The starting design is an antibody Fv set against a DUF4258 domain-containing protein from a Candidatus Aenigmatarchaeota archaeon. It sits across a helix and the loop that follows, while its third heavy-chain loop reaches over to tyrosines on the target's strands. All structures and binding effects described here are computed predictions, not experimental measurements.

Target sequence: MEIEYSYHAKTEIAKRELSKSQIEDVLKGPDKILDGKDGRKIAQKVIGKYLLRVIYEKEGNAYKVITAYYSKPERYG

Starting design: VH: QVQLQQSGAELVRPGASVTLSCKASGYSSTLYYIHWVKQTPVHGLEWIGTIDLEEGEAAYNQKFKGKAILTAGKSSSTAYMELRSLTSEDSAVYYCTGRLAFETYWGQGTLVTVSA VL: DVVMTQTPLSLPVSLGDQASISCRSSQSLIDDLGENGLHWYLQKPGQSPNLLIYKGKNLDSGVPDRFSGSGSGTDFTLKISRVEAEDLGVYFCSQYYTIQKTFGGGTKLEIK

In silico complex, binder last:
């Protein structure tokens, strides 16, 4: 699995104070994968009492993280 | 559930240095950033900088570069701030604060008094 | 840096009054999810700041519903519909939209 981050993703990770290691854990073992906008995918996993959502594009085994954020579990799952 | 416990008050002389600590407990394995904030009556709340507890890298407010040095104890979930070359202008309450998802956590504050 | 301008600096009230505090940012705080990166805090004497409102309008757990937040982008308002003694203290807005965190100058809510 090759994982890279867009410029937007790097910025949002810093602003939201997210862990890259947890984002990568979500991509490797998501609870759900959903379709997002513009052909993107959403991997999500419950971590503690919150849902971590990772929006990405996939080409073969290459993953490009576009953004990520926490949400409340009841909203998506 | 996450608690930030700061080190005790400091009474120090001008020109000395002091190191303050901020220990995260509870769900501390998921708190990845600690911010340091200075509070004085004149300037209110000022962000000093942020330490990444996972990677040990810090970002600083330009005003505090050279004054503050932020480090992390990776295995202890502890953030440290060294204040160098103390002057009376460094007398303040210093807070650590962190955010996890929608929750915000503040330490109790550490009073630093610089007195000749 | 994002400059946060808070008004008024002092807000004298009688208990039971409505109070309104304004916070203005030098740039829009709307993120890529359409949410505002702004918090409101209350700091009582001898205490650390306590979160009241996150993302401009959302009450933190346990905060009474006499508090409300409104506004978007650059202009934000905190309202207290009926001031109680426990509400006295200094209110701060804070932006978390950028890595460089900045705070409003504070509003002291006090008995006139």
């Amino acid at each position: 699995m090759e994982i890279e981050y867009s410029y937007h993703a790097k910025t949002e990770i810093a602003k939201r104070e997210l862990s890259k290691s947890q984002i990568e854990d979500v991509l490797k073992g998501p609870d759900k994968i959903l379709d997002g906008k513009d052909g993107r995918k959403i991997a999500q996993k419950v971590i503690g009492k919150y849902l971590l959502r990772v929006i990405y594009e996939k080409e073969g085994n290459a993953y490009k993280v576009i953004t990520a954020y926490y949400s409340k579990p009841e909203r998506y799952g | 559930q996450v608690q930030l416990q700061q080190s005790g008050a400091e009474l120090v002389r001008p020109g000395a240095s002091v190191t303050l600590s901020c220990k995260a407990s509870g769900y501390s394995s998921t708190l990845y950033y600690i911010h340091w904030v200075k509070q004085t009556p004149v300037h209110g709340l000022e962000w000093i900088g942020t330490i990444d507890l996972e990677e040990g890298e810090a970002a600083y407010n330009q005003k505090f570069k050279g004054k503050a040095i932020l480090t992390a104890g990776k295995s202890s979930s502890t953030a440290y701030m060294e204040l160098r070359s103390l002057t009376s202008e460094d007398s303040a309450v210093y807070y650590c604060t962190g955010r996890l998802a929608f929750e915000t956590y503040w330490g109790q504050g550490t009073l630093v008094t610089v007195s000749a | 840096d994002v400059v946060m301008t808070q008004t008024p600096l002092s807000l004298p009230v009688s208990l039971g009054d409505q109070a309104s505090i304004s916070c203005r940012s030098s740039q829009s705080l709307i993120d890529d999810l359409g949410e505002n990166g702004l918090h409101w805090y209350l700091q009582k004497p001898g205490q650390s700041p306590n979160l009241l409102i996150y993302k401009g309008k959302n009450l933190d757990s346990g905060v009474p519903d006499r508090f409300s937040g409104s506004g978007s982008g650059t202009d934000f308002t905190l309202k207290i519909s009926r001031v109680e003694a426990e509400d006295l203290g200094v209110y701060f807005c804070s932006q978390y939209y950028t890595i460089q965190k900045t705070f409003g100058g504070g509003t002291k809510l006090e008995i006139k």

Numbering runs sequentially along each chain. Antibody residues are marked heavy or light, and all other residues belong to the target.

Heavy Tyr33, heavy His35 and light Lys101 gather around the target's Glu17. Light Asp31 and light Asp32 pair with Arg16, while heavy Ala101 and heavy Phe102 rest against Tyr50 and Tyr70. Each candidate is built on, and compared with, the best design so far, called the template.

## Heavy 54 and light 33

What happens when heavy E54P is paired with light L33F? Heavy Glu54 hydrogen-bonds to the target's Ser19 and Ser21, and light Leu33 lies against Arg16 and Tyr69.

The pair is predicted to weaken binding and is dropped. The phenylalanine keeps the leucine's partners, but the proline merely rests on Ser21, and heavy Arg99 and heavy Glu103 each lose a hydrogen bond. A stiffer backbone or a bulkier ring may be disturbing the fit.

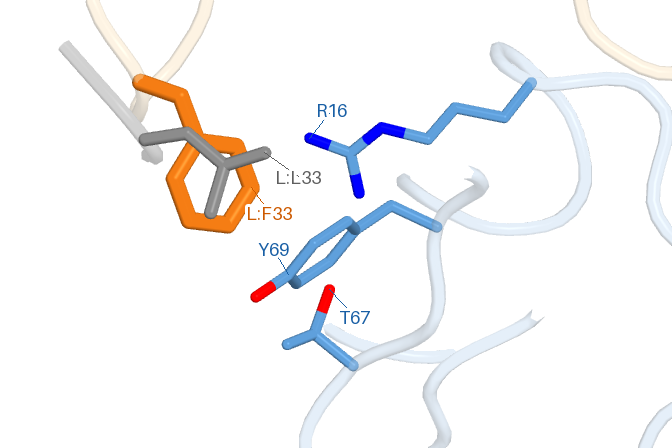
Light L33F beside Arg16, Thr67 and Tyr69, with the old side chain gray, the new one orange and target residues blue. Dashes in these pictures mark polar contacts in a single prediction; the description keeps to bonds found in a majority of the models.

## Light 58

What does light N58E do, given that light Asn58 has no lasting contact with the target?

It is expected to enhance affinity, and this candidate becomes the template. The glutamate makes no lasting contact either, although light Tyr97 gains a hydrogen bond to Lys15. Extra negative charge may suit a site rich in lysine and arginine, but the contacts offer no direct explanation.

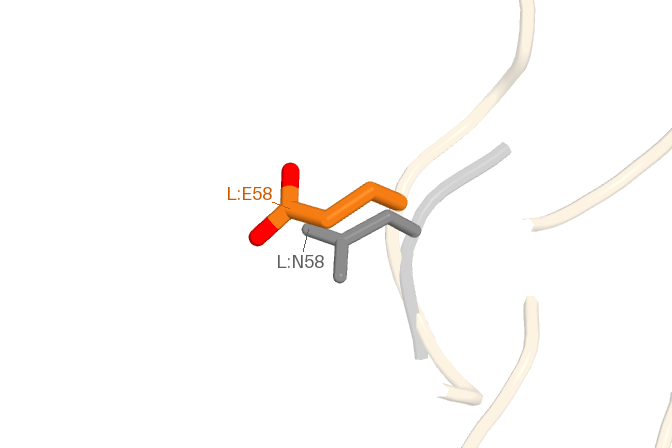
Light N58E, with no target residue near enough to be drawn.

## Heavy 101 and light 33

How do two methionines, heavy A101M and light L33M, fare? Heavy Ala101 sits against Tyr50 and Tyr70, and light Leu33 against Arg16 and Tyr69.

This candidate is expected to be a weaker binder, so the template stays. Heavy Met101 extends to Ile47, but heavy Glu103 loses hold of Tyr50, and light Met33 gives up Arg16. Crowding near Tyr50 is plausible, though either substitution could be responsible.

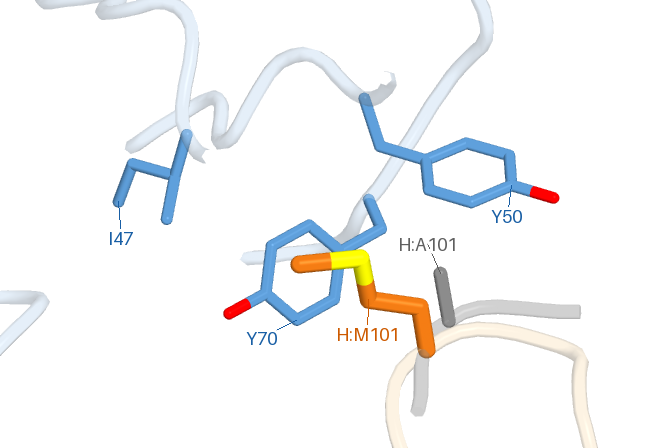
Heavy A101M among Ile47, Tyr50 and Tyr70.

## Heavy 32 and 35

What comes of combining heavy Y32T and H35Y? Heavy Tyr32 covers Ser19 and Gln22, hydrogen-bonding to the latter, and heavy His35 hydrogen-bonds to Glu17.

Together they are expected to reduce affinity, and neither is kept. The threonine reaches only Ser19, and the new tyrosine just grazes Glu17. Losing a well-placed partner for that carboxylate may matter, as may the smaller surface of the threonine.

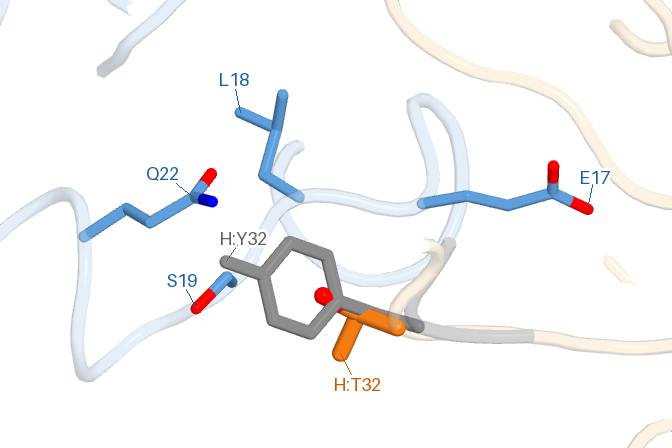
Heavy Y32T near Glu17, Leu18, Ser19 and Gln22.

## Heavy 35 and 54

What about heavy H35K with heavy E54T? In the template, the histidine hydrogen-bonds to Glu17 and the glutamate to Ser21.

Predicted binding is about the same, and the template stands. Heavy Lys35 forms a salt bridge with Glu17, while heavy Thr54 hardly reaches Ser21. A gain could be offsetting a loss, or both positions may tolerate these side chains.

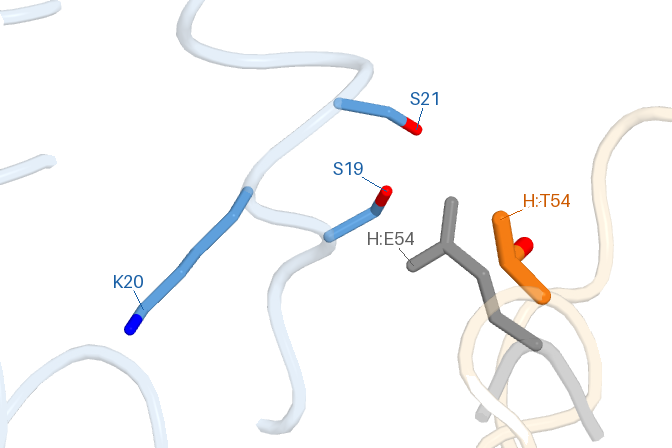
Heavy E54T beside Ser19, Lys20 and Ser21.

## Heavy 100 and light 97

Does heavy L100P with light Y97D change anything? Heavy Leu100 only brushes Tyr70, whereas light Tyr97 lies against Lys15 and hydrogen-bonds to it.

Affinity is expected to stay much as it is, and the pair is not adopted. The proline has no lasting target contact, and the aspartate forms a salt bridge with Lys15. The leucine probably had little to lose, and one polar link to the lysine may be worth about as much as another.

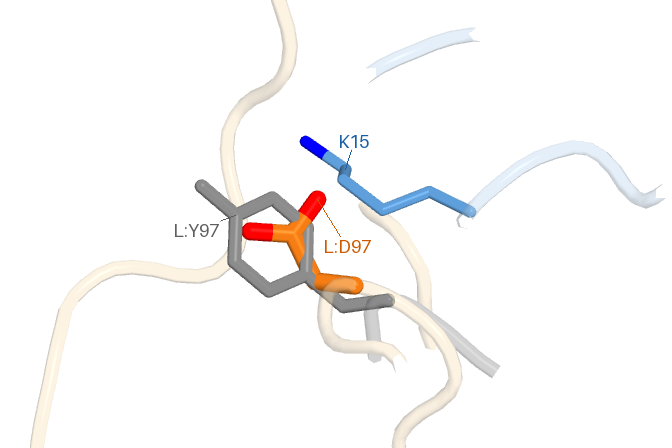
Light Y97D next to Lys15.

## Heavy 54 and light 32

How does the interface take heavy E54L and light D32E? Heavy Glu54 hydrogen-bonds to Ser21. Light Asp32 bonds to His8 and pairs with Arg16, close to the like-charged Glu12.

The prediction is essentially unchanged, as is the template. Light Glu32 adds a hydrogen bond to Thr67 but keeps both the attraction and the repulsion. The leucine scarcely meets Ser21, and heavy Tyr32 lets go of Gln22, suggesting that neither contact is indispensable.

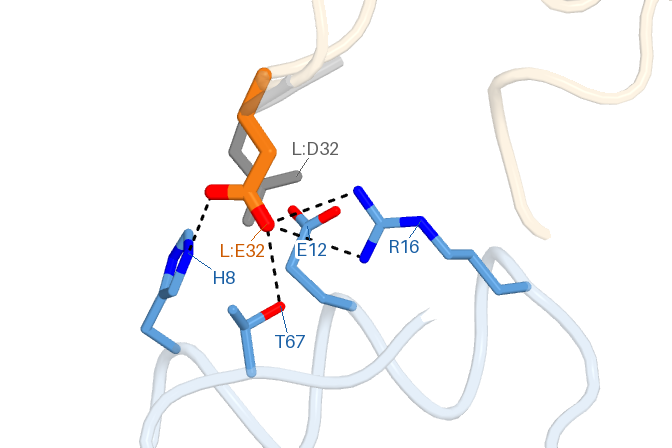
Light D32E among His8, Glu12, Arg16 and Thr67.

## Heavy 100 and light 97 again

What follows from heavy L100Y and light Y97H? The leucine being replaced skims Tyr70, and the outgoing tyrosine both touches and hydrogen-bonds to Lys15.

These substitutions are predicted to strengthen binding, and both enter the template. Heavy Tyr100 lies against Tyr50 and Tyr70 and hydrogen-bonds to the backbone of Ile47, Lys49 and Tyr50. Light His97 makes only glancing contact with Lys15. The newly occupied aromatic patch is the likelier explanation, though this pair alone cannot establish that.

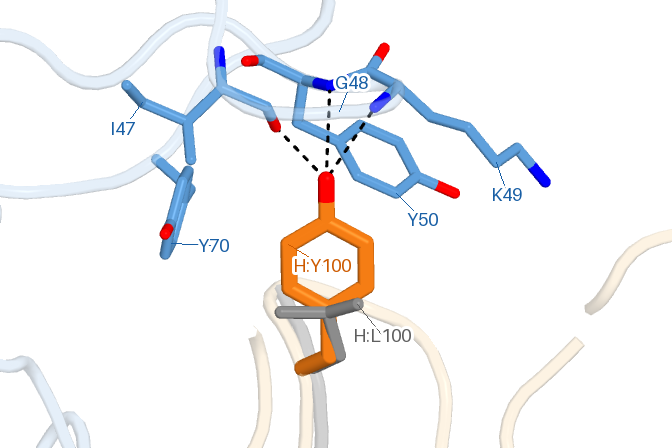
Heavy L100Y beside Ile47, Gly48, Lys49, Tyr50 and Tyr70.

## Heavy 100 and 102

What is the effect of two leucines, heavy Y100L and F102L? Both existing rings touch Tyr50 and Tyr70. Heavy Tyr100 also bonds to the target backbone, and heavy Phe102 reaches Ser71.

The result is expected to be a weaker binder and is set aside. Heavy Leu100 makes no lasting contact, and heavy Leu102 keeps Tyr50 and Ser71 but loses Tyr70. Greasy side chains alone seem insufficient here, perhaps because leucine lacks a ring's reach and broad face.

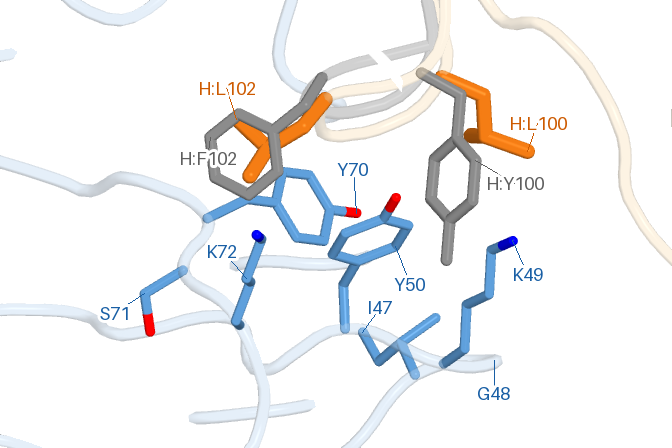
Heavy F102L and Y100L near Ile47, Lys49, Tyr50, Tyr70, Ser71 and Lys72.

## Heavy 33 and light 99

Where do heavy Y33W and light I99V lead? Heavy Tyr33 rests on Glu17 and Leu18 and hydrogen-bonds to the Leu18 backbone, while light Ile99 touches Ala14.

This candidate is expected to be a stronger binder and takes over as the template. The tryptophan keeps the backbone bond and spreads across Ile13, Ala14 and Glu17, and the valine touches Ala14 and Lys15. Heavy Glu54 and heavy Glu55 also engage Lys20. A wider ring and a smaller neighbor may fit the helix end more closely, but their shares cannot be separated.

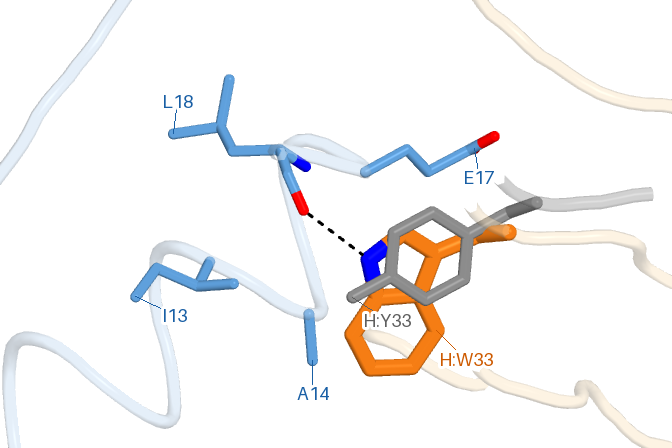
Heavy Y33W against Ile13, Ala14, Glu17 and Leu18.

## Heavy 55

What does shortening a side chain with heavy E55D do? Heavy Glu55 lies along Lys20 and forms a salt bridge with it.

No real shift in affinity is predicted, and the glutamate stays. The aspartate loses contact with the target, so the bridge appears to be worth little, as is common for charge pairs open to water.

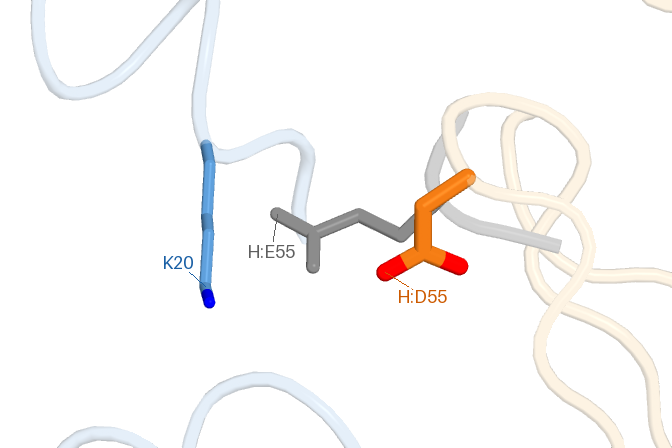
Heavy E55D near Lys20.

## Heavy 28 and light 33

Do heavy S28K and light L33V make a difference? Heavy Ser28 has no lasting target contact, and light Leu33 now touches only Tyr69.

The candidate is expected to bind about as well as the template, which is retained. The lysine finds no partner and the valine still meets Tyr69. A compact hydrophobic side chain seems sufficient for that contact.

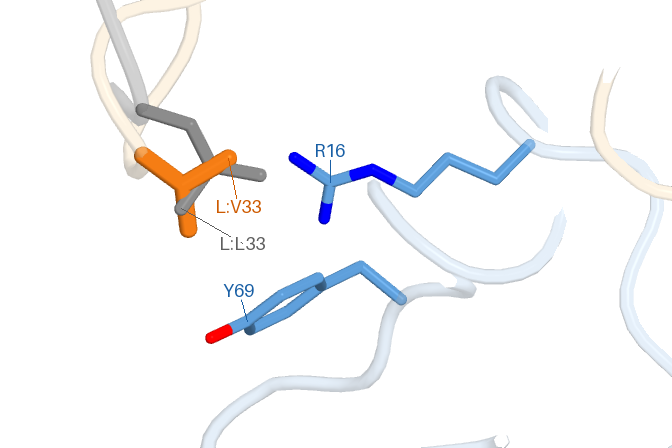
Light L33V beside Arg16 and Tyr69.

## Heavy 102

What does adding a hydroxyl through heavy F102Y bring? Heavy Phe102 currently sits against Tyr50 and Ser71.

Predicted affinity holds level, so the phenylalanine remains. The tyrosine keeps those partners, reaches Lys72 and hydrogen-bonds to the backbone of Tyr70 and Lys72. The new bonds may only repay the cost of taking polar groups out of water.

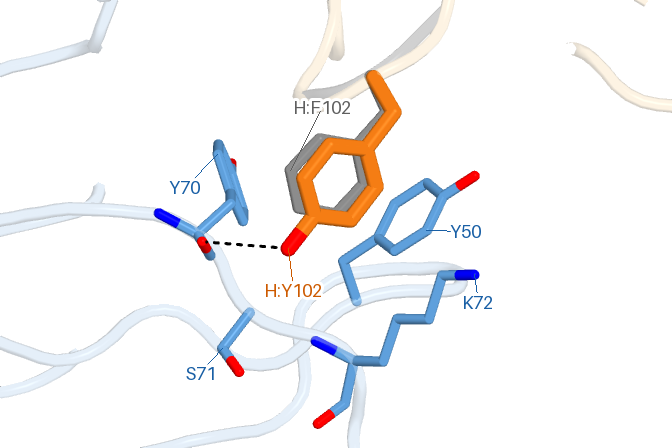
Heavy F102Y among Tyr50, Tyr70, Ser71 and Lys72.

## Light 97

How does light H97Q compare, when light His97 only grazes Lys15?

It is predicted neither to strengthen nor to weaken binding, and is not kept. The glutamine hydrogen-bonds to Lys15, while heavy Arg99 loses a salt bridge to Glu17 and light Val99 slips off Lys15. With histidine and glutamine performing alike, this position looks permissive.

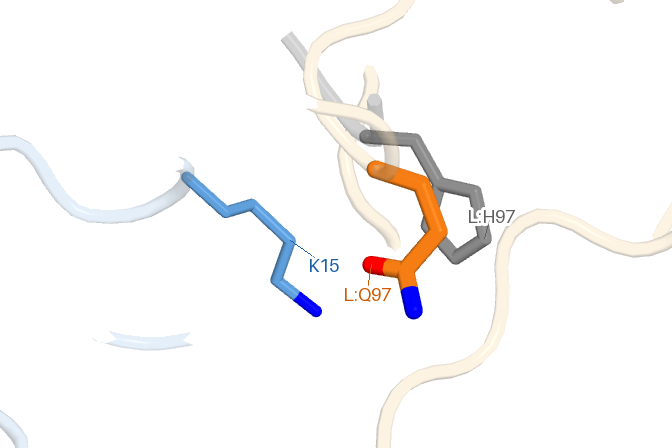
Light H97Q next to Lys15.

## Heavy 99 and light 98

What happens with heavy R99K and light T98Q? Heavy Arg99 bonds to the Lys15 backbone, touches Arg16 and holds Glu17 through both a salt bridge and a backbone hydrogen bond. Light Thr98 brushes Lys15.

Expected affinity hardly moves, and the template carries on. The lysine keeps only the backbone bond to Glu17, and the glutamine stays marginal. The contacts do not explain why so much can be lost without penalty.

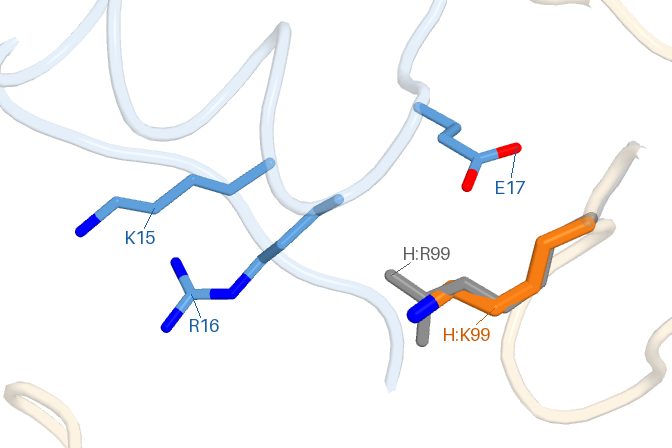
Heavy R99K near Lys15, Arg16 and Glu17.

## Heavy 100 and light 99

How does heavy Y100P fare alongside light V99I? Heavy Tyr100 lies on Tyr50 and Tyr70 and bonds to the Ile47 and Lys49 backbone. Light Val99 touches Ala14 and Lys15.

The combination is predicted to weaken binding sharply and is discarded. The proline makes no lasting contact, the isoleucine keeps only Ala14, and the heavy-chain links to Lys20 vanish. Proline at this position made little apparent difference when it replaced leucine, so the missing ring is a likelier cause than proline itself.

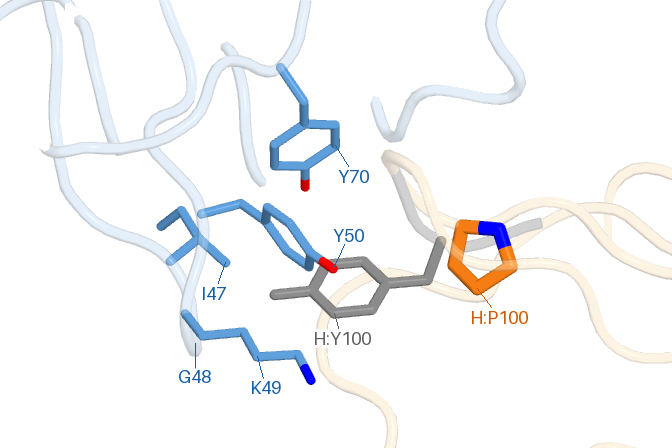
Heavy Y100P near Ile47, Gly48, Lys49, Tyr50 and Tyr70.

## Heavy 33 and 100

What results from heavy W33S with heavy Y100I? The tryptophan spans Ile13, Ala14 and Glu17 and bonds to the Leu18 backbone. The tyrosine covers Tyr50 and Tyr70 and bonds to the backbone nearby.

A large reduction in affinity is expected, leaving the template in place. The serine touches only Glu17, and the isoleucine has no lasting partner. Uncovering two separate patches at once probably accounts for the drop.

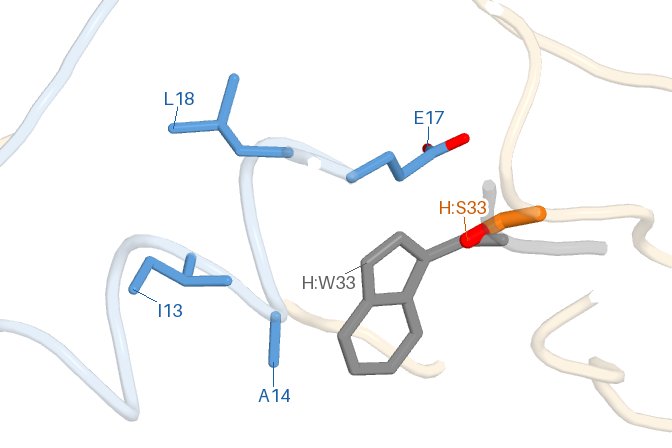
Heavy W33S beside Ile13, Ala14, Glu17 and Leu18.

## Heavy 100

What does removing a hydroxyl with heavy Y100F do? Heavy Tyr100 combines ring contacts at Tyr50 and Tyr70 with hydrogen bonds to the Ile47 and Lys49 backbone.

Binding is predicted to be about equal, and the tyrosine stays. Phenylalanine loses the hydrogen bonds but preserves both ring contacts. Since leucine, proline and isoleucine all fail to settle on this patch, the ring appears to be what counts.

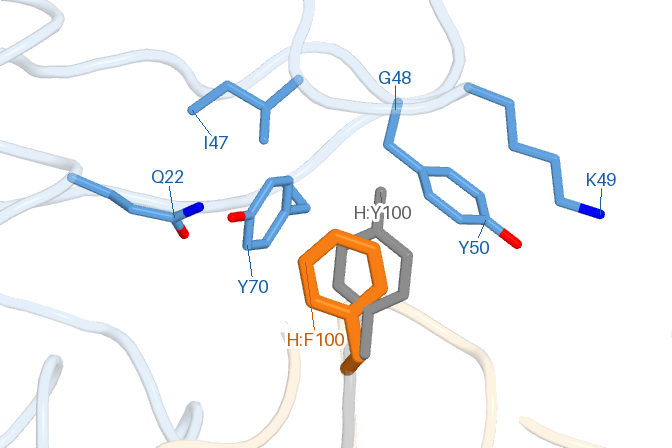
Heavy Y100F near Gln22, Ile47, Lys49, Tyr50 and Tyr70.

## The resulting design

The best design overall carries heavy Y33W and L100Y with light N58E, Y97H and I99V. It is expected to be a far stronger binder than the starting Fv, and its interface is predicted with confidence.

Final design: VH: QVQLQQSGAELVRPGASVTLSCKASGYSSTLYWIHWVKQTPVHGLEWIGTIDLEEGEAAYNQKFKGKAILTAGKSSSTAYMELRSLTSEDSAVYYCTGRYAFETYWGQGTLVTVSA VL: DVVMTQTPLSLPVSLGDQASISCRSSQSLIDDLGENGLHWYLQKPGQSPNLLIYKGKELDSGVPDRFSGSGSGTDFTLKISRVEAEDLGVYFCSQYHTVQKTFGGGTKLEIK

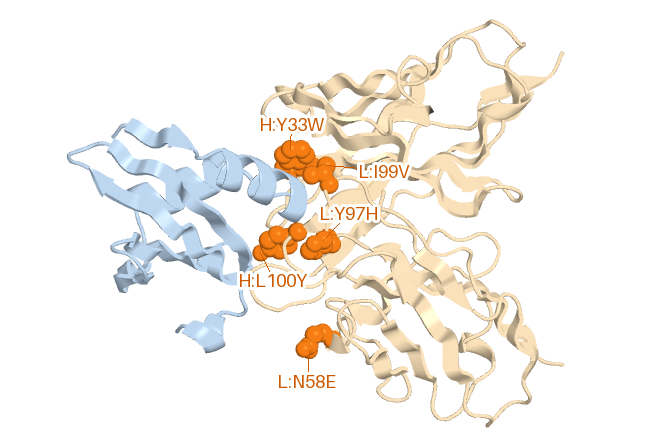
The whole final complex, with the target pale blue, the binder pale orange and side chains that differ from the start as orange spheres.

## What this target wants

The predictions favor aromatic cover in two places. Heavy 100 needs a ring against Tyr50 and Tyr70, and tyrosine and phenylalanine serve equally. Next to it, the favored arrangement is alanine at heavy 101 and either ring at heavy 102. At the helix end, tryptophan at heavy 33 with valine at light 99 gives the best modelled fit over Ile13, Ala14 and Glu17.

Around these patches, the favored designs offer Glu17 a histidine or lysine at heavy 35, plus light Lys101, and face Arg16 with acids at light 31 and 32. Glutamate at light 58 helps predicted affinity without a lasting contact. Heavy 55 and light 97 look flexible, and adding polar contacts does not reliably bring a predicted gain.

Above all, the predictions argue against giving up the rings at heavy 33 and 100. With less certainty, because each came in a pair, they disfavor proline at heavy 54, methionine at heavy 101, phenylalanine or methionine at light 33, and threonine at heavy 32 together with tyrosine at heavy 35.